A protein surface made of loops and strands poses a mixed chemical problem: a binder has to cover nonpolar side chains while finding partners for the backbone groups and charges it shields from water. Here the surface belonged to phosphohistidine phosphatase SixA from unclassified Elusimicrobiota, and the binder was a helical miniprotein of 70 residues. All structures and binding outcomes below were computed, not measured.

Target sequence: MHQNRQNARHGPDQGYDLVFLRHGHALSTGEAGVLRDCDRPLSERGAAQARKTAIRLKQAGFLPELIIASPFSRAATTADIAAEIFPGARRLGSAALSDGDAAGVLKLLAGAALRPGAGLLLVGHQPLLGFLAGRVMIREAFPLAPAGFVRINTNSDGFAPDPAATLTEFYTPAGNIF

Starting binder: QKPFTSAEIRKILEKARKAIENMMAEGKPAEEIEEEREYYMQVLEWLEKQNKKLSEEDRKLIEEIKEYLQ

This is the structural model for those sequences.
Amino acid sequence: MHQNRQNARHGPDQGYDLVFLRHGHALSTGEAGVLRDCDRPLSERGAAQARKTAIRLKQAGFLPELIIASPFSRAATTADIAAEIFPGARRLGSAALSDGDAAGVLKLLAGAALRPGAGLLLVGHQPLLGFLAGRVMIREAFPLAPAGFVRINTNSDGFAPDPAATLTEFYTPAGNIF
Amino acid sequence: QKPFTSAEIRKILEKARKAIENMMAEGKPAEEIEEEREYYMQVLEWLEKQNKKLSEEDRKLIEEIKEYLQ
């Protein structure tokens, strides 16, 4: 039963392992004394959330080849925390994640040069992440909590809608939803 | 995608209640607990949108948990 991930093999059933992770709780501009929304930092609570979530992903056998993050401070710091848990992952930033640019994210994913069966961690914001995960799953856009994620297995190399995609986990720091 | 089964819906509803109960038991601040209630309300609304063929029993269970979350 556990052979798929422990025995990740090249073959027609080997899918991409996608995680759509919302950044952790962040301070407001007022709380942080910053002027711009993009500079709002992850709070101490948000950092603890992000670490708990990354540890959960590691315990669940997730192994990202690539971490792509929004350049906003709260998302970038969430991704930095994840990278401490997954130090072998490549790192990229993409303004498409901060701009709500779904087409831009899909182009980035299509061009990512991922190996078959690769893990990918996207770190960004709602509502875009929930929409993209819902698109792959052919479901309503997922409601993500801060530092929450949806993990999906899909055979689509362009991350298009996939009727055979499976929902591996739907998670908040307070516990799994699914 | 397949609709969630009644068993899956019940598990999600139990997890929503348990998450709130655990936060209360851990002494989390009231603001954090309220944020979590609001989040699970979104999850329940999302479940309703997913499952066009909700049984009356499942609809009642969702409504009971919505009242608990409020």

Each mutant was compared with the parent sequence, the best binder up to that point. The first was F4W+Q50L. In the binder's opening loop, F4 lay against target R139 and F178, while Q50, on helix 2, hydrogen-bonded to R139 and touched E140. The predicted change in binding was a decrease. W4 contacted target R139, F142 and L167, and L50, whose side chain cannot hydrogen-bond, kept only E140. Either mutation could have been responsible.

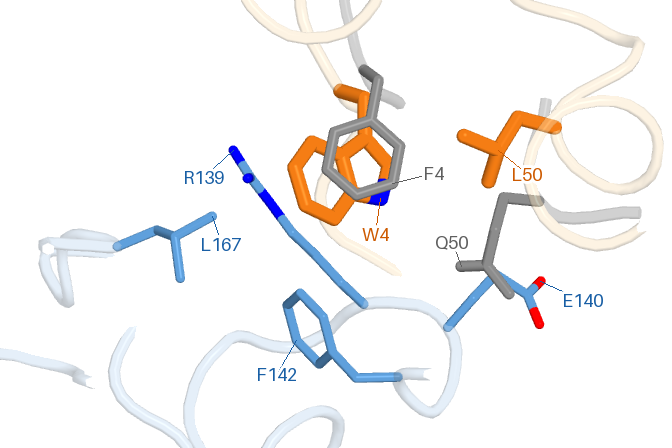
F4W+Q50L near target R139, E140, F142 and L167, with the old binder overlaid on the new pose, old side chains gray, new ones orange and target residues blue. Throughout, dashed lines are the polar contacts of just the one model drawn; the text follows the consensus of the predictions, so the two can differ.

E36R reversed the charge of a helix 2 residue that grazed target T172 and A174. The modelled consequence was weakened binding. R36 hydrogen-bonded to T172 and rested on A174, but binder K15 and V43 came off target I177, a cost that perhaps outweighed the new bond.

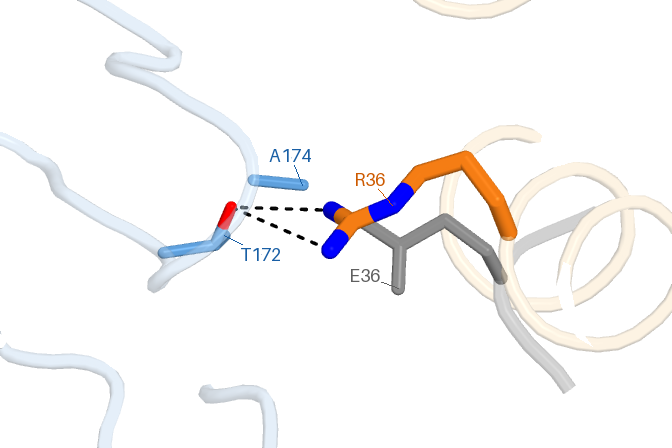
E36R beside target T172 and A174.

W46F replaced a helix 2 tryptophan that covered target E140, F142, P143 and F170 and hydrogen-bonded to the backbone of E140 and A141. This variant lost predicted affinity. Phenylalanine kept much of the packing but missed F170 and, lacking the indole NH, made neither backbone bond, which plausibly explained the loss.

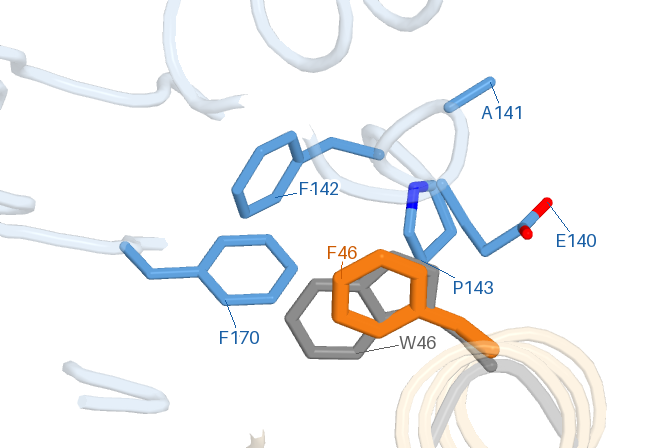
W46F among target E140 to P143 and F170.

Q50E put an acid in place of the amide bonded to target R139. As I read the prediction, it was a non-event for binding. E50 formed a salt bridge with R139 and a bond to the E140 backbone, possibly just repaying the cost of stripping water from a charge. It was not kept.

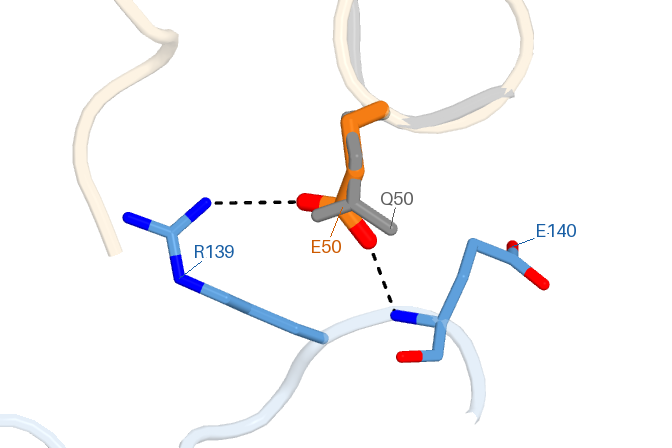
Q50E with target R139 and E140.

F4Y added a hydroxyl to the ring touching target R139 and F178. The modelled complex appeared less stable than the parent's. Y4 kept both contacts and hydrogen-bonded to R139, but binder Q50 lost its own bond to that arginine, suggesting competition. Packing on target I138 and I177 also thinned.

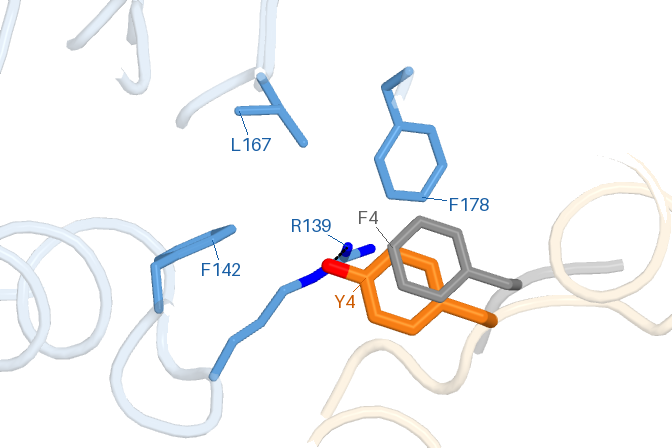
F4Y near target R139, F142, L167 and F178.

E32D+W46A shortened a helix 2 acid paired with target R45 and removed the indole spanning target E140 to P143. Computed binding fell sharply. The binder sat differently, with D32 lacking a steady partner and A46 against target P163. Both mutations removed likely anchors, so their shares could not be separated.

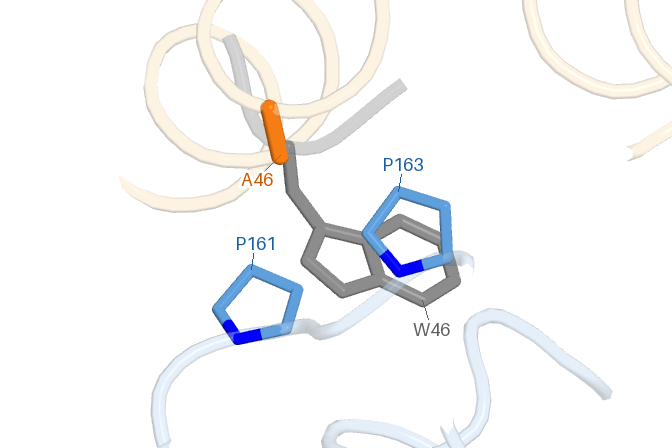
W46A near target P161 and P163, with the old binder overlaid on the new pose.

F4I+Q50N altered the loop ring and the helix 2 amide that both leaned on target R139. The predicted consequence was greatly weakened binding. I4 only brushed R139, and N50 engaged E140 and its backbone alone. Together they probably left the arginine poorly held.

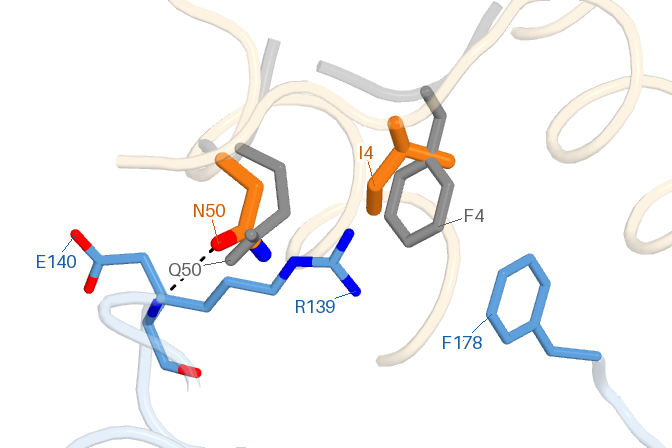
F4I+Q50N with target R139, E140 and F178.

A19N enlarged a helix 1 alanine that scarcely reached target A174. The variant gained predicted affinity and became the parent sequence. N19 settled against A174 and G175 and hydrogen-bonded to the backbone of G175 and N176. An amide both donates and accepts hydrogen bonds, which likely suited this accessible strand. Binder K15 and E36 also gained bonds to target N176 and T172, respectively, and binder M23 met A174.

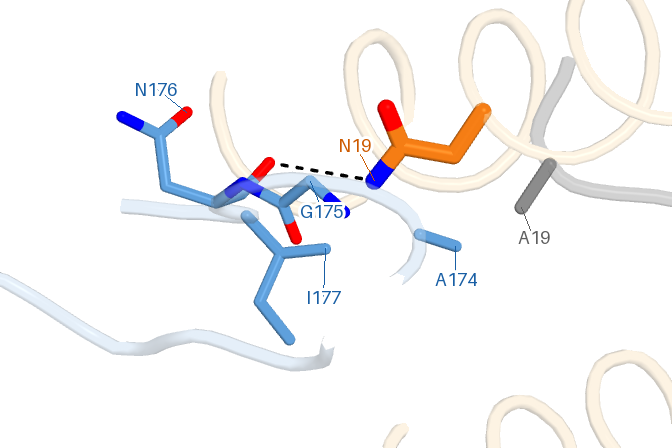
A19N alongside target A174 to I177.

K15R changed a helix 1 lysine that now bonded to target N176 and lay across I177. I read the computed result as neutral for binding, and the parent stayed. R15 kept I177 and bonded to the F178 backbone instead, apparently an even trade.

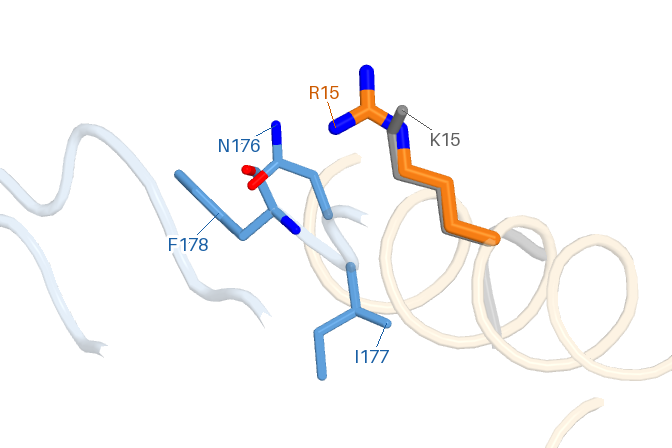
K15R with target N176, I177 and F178.

K15R+W46M paired that substitution beside target N176 and I177 with replacement of the tryptophan bonded to the E140 and A141 backbone. The modelled complex appeared far less stable than the parent's. No reliable placement emerged, so contacts offered no explanation, although the neutrality of K15R pointed to W46M or the combination.

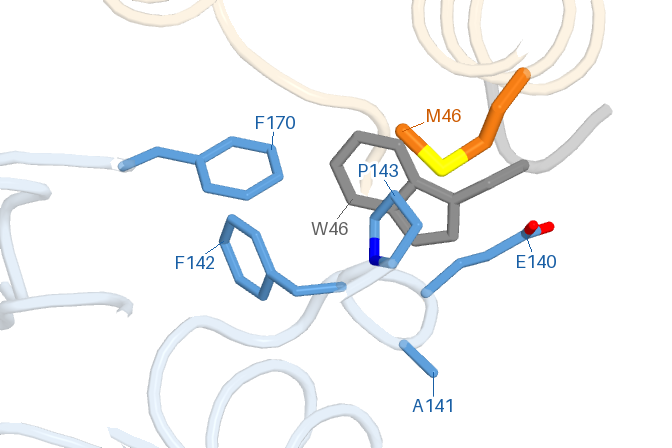
The W46M site with target E140 to P143 and F170.

Y39H+Q50N changed two helix 2 residues. Y39 had covered target P143, L144, A145 and T172 and bonded to the P143 backbone, while Q50 bonded to R139. Predicted binding decreased steeply. H39 moved to target Y171 and the backbone of F170 and T172, and N50 hardly met E140. Helix 1 lost contacts with target G175, N176 and I177, suggesting that the disturbance had spread.

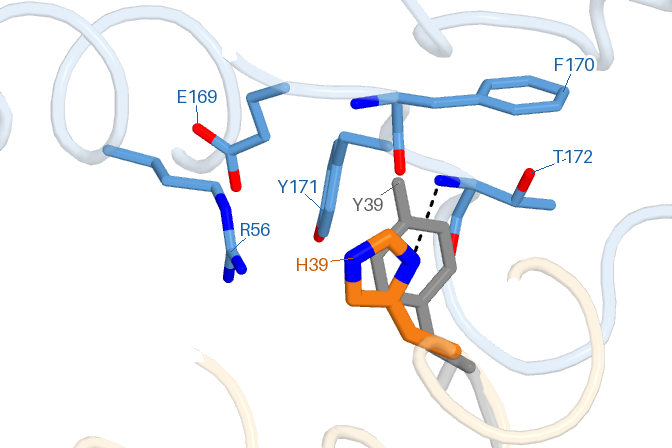
Y39H near target F170, Y171 and T172, with the old binder overlaid on the new pose.

K11Q+Q42K moved a positive charge from helix 1, where K11 skimmed target I177 and F178, to helix 2, where Q42 skimmed P143. The computed consequence was severely weakened binding, with no trustworthy pose. Such light original contacts did not explain so large an effect.

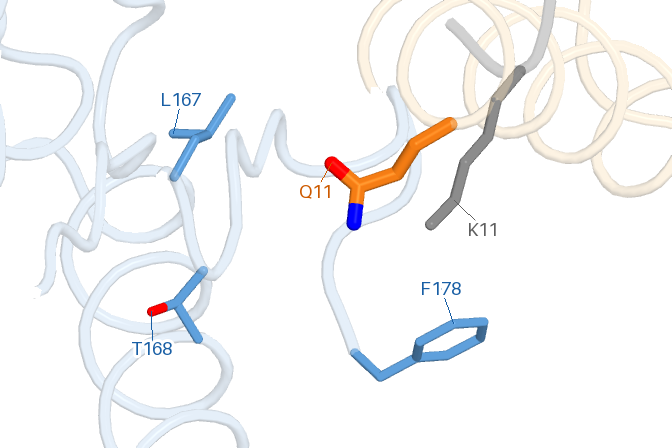
The K11Q site with target L167, T168 and F178.

W46M alone removed the indole from target E140, F142, P143 and F170. This variant lost a great deal of predicted affinity and could not be placed with confidence. K15R had therefore not been needed for the earlier collapse. In this parent, a flexible thioether apparently could not replace a rigid, hydrogen-bonding ring.

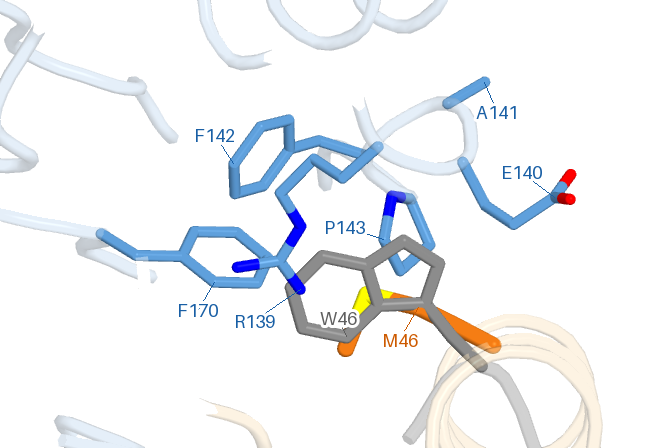
The W46M site with target R139 to P143 and F170.

Y39H alone shrank the ring lying on target P143 to A145 and T172. To my eye, the prediction left binding about where it was, and the parent kept tyrosine. H39 retained that packing without the P143 backbone bond, while binder Y40 gained a bond to T172, perhaps compensating. This implicated Q50N, alone or in combination, in the Y39H+Q50N result.

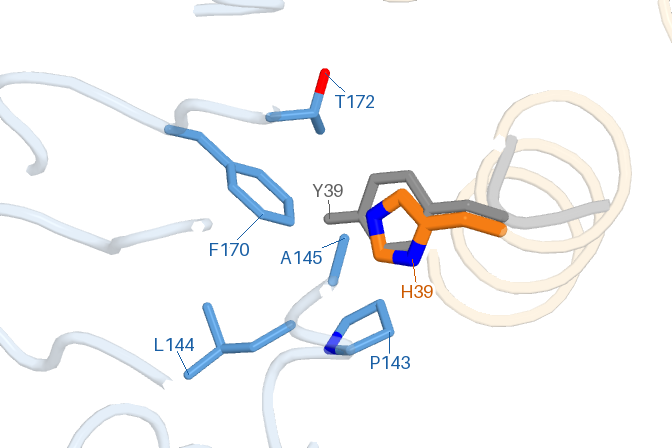
Y39H against target P143, L144, A145 and T172.

E35Q neutralized a helix 2 glutamate that formed a salt bridge with target R45. The modelled complex appeared much less stable. Q35 found no lasting partner, the binder shifted, and contacts with target T172, N176 and I177 were lost. Because glutamine is nearly the same size, the charge was probably what had held the helix in register.

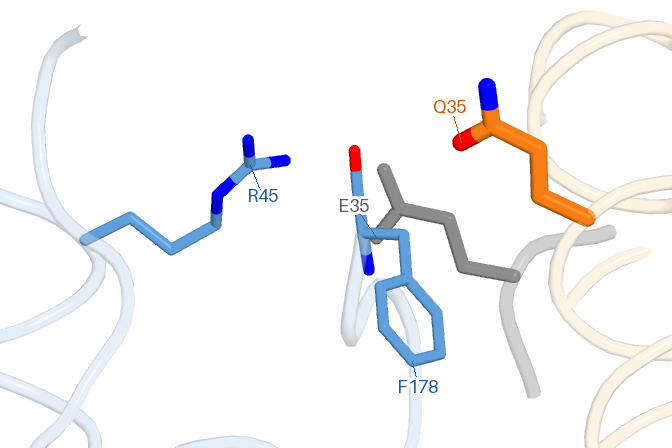
E35Q with target R45 and F178.

W46M+Q50N changed neighbors one helical turn apart: the tryptophan bonded to the target's E140 and A141 backbone, and the glutamine bonded to R139. The predicted change in binding was an increase, and both mutations joined the parent sequence. M46 lay on E140, F142 and P143, while N50 touched R139 and bonded to the E140 backbone. Binder Q1 and K2 gained bonds to the backbone of target E140 and P163, respectively. Since W46M alone had fared so badly, asparagine may have restored a backbone bond that methionine could not supply.

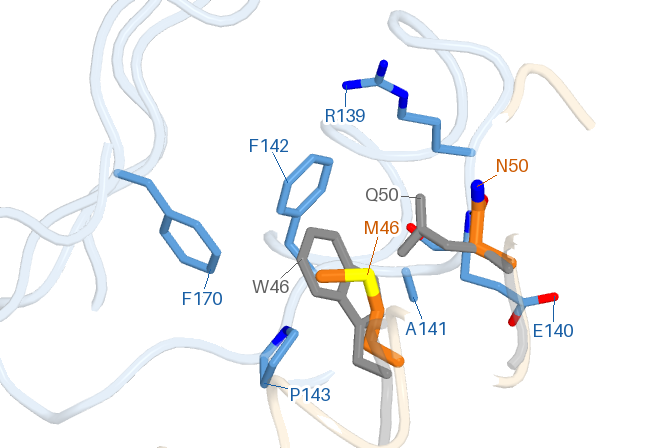
W46M+Q50N along target R139 to P143 and F170.

E35M put a nonpolar chain in place of the acid paired with target R45. The expected consequence was much weaker binding. M35 turned up against target I177 in a different pose. As with glutamine, losing the charge seemed to free the binder from its alignment.

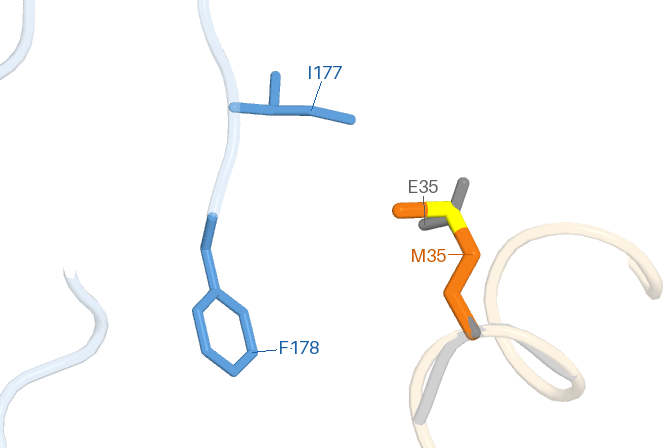
E35M near target I177 and F178, with the old binder overlaid on the new pose.

The best design overall carried A19N+W46M+Q50N, with a confidently modelled interface and far better predicted binding than the start.

Final binder: QKPFTSAEIRKILEKARKNIENMMAEGKPAEEIEEEREYYMQVLEMLEKNNKKLSEEDRKLIEEIKEYLQ

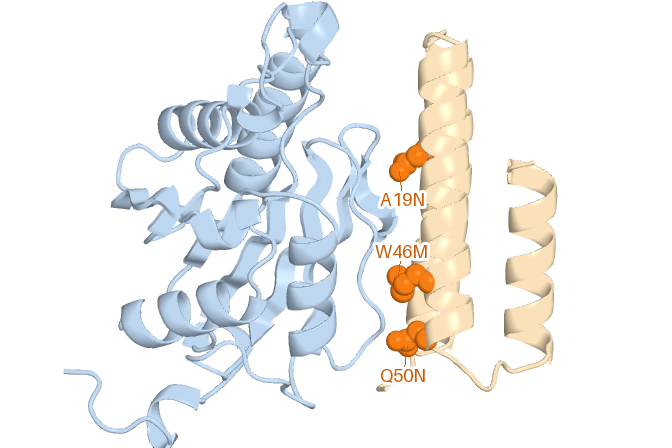
The final complex, with the target pale blue, the binder pale orange and the side chains from A19N+W46M+Q50N as orange spheres.

The predictions favored a binder that met target R45 with acids, particularly E35, with E32 alongside. Along the target strand from A174 to F178, they favored an amide at binder position 19 for the backbone, with I12, a long basic residue at 15, Y40 and V43 covering I177. Target P143 to A145 accepted tyrosine or histidine at binder position 39. On the target loop from R139 to P143, phenylalanine did best at binder position 4, and positions 46 and 50 worked as a pair, supplying nonpolar bulk and a backbone hydrogen bond, best as M46 with N50. The predictions argued against neutralizing binder E35, placing arginine at 36 or tyrosine at 4, combining K11Q with Q42K, and shrinking W46 while leaving Q50 in place.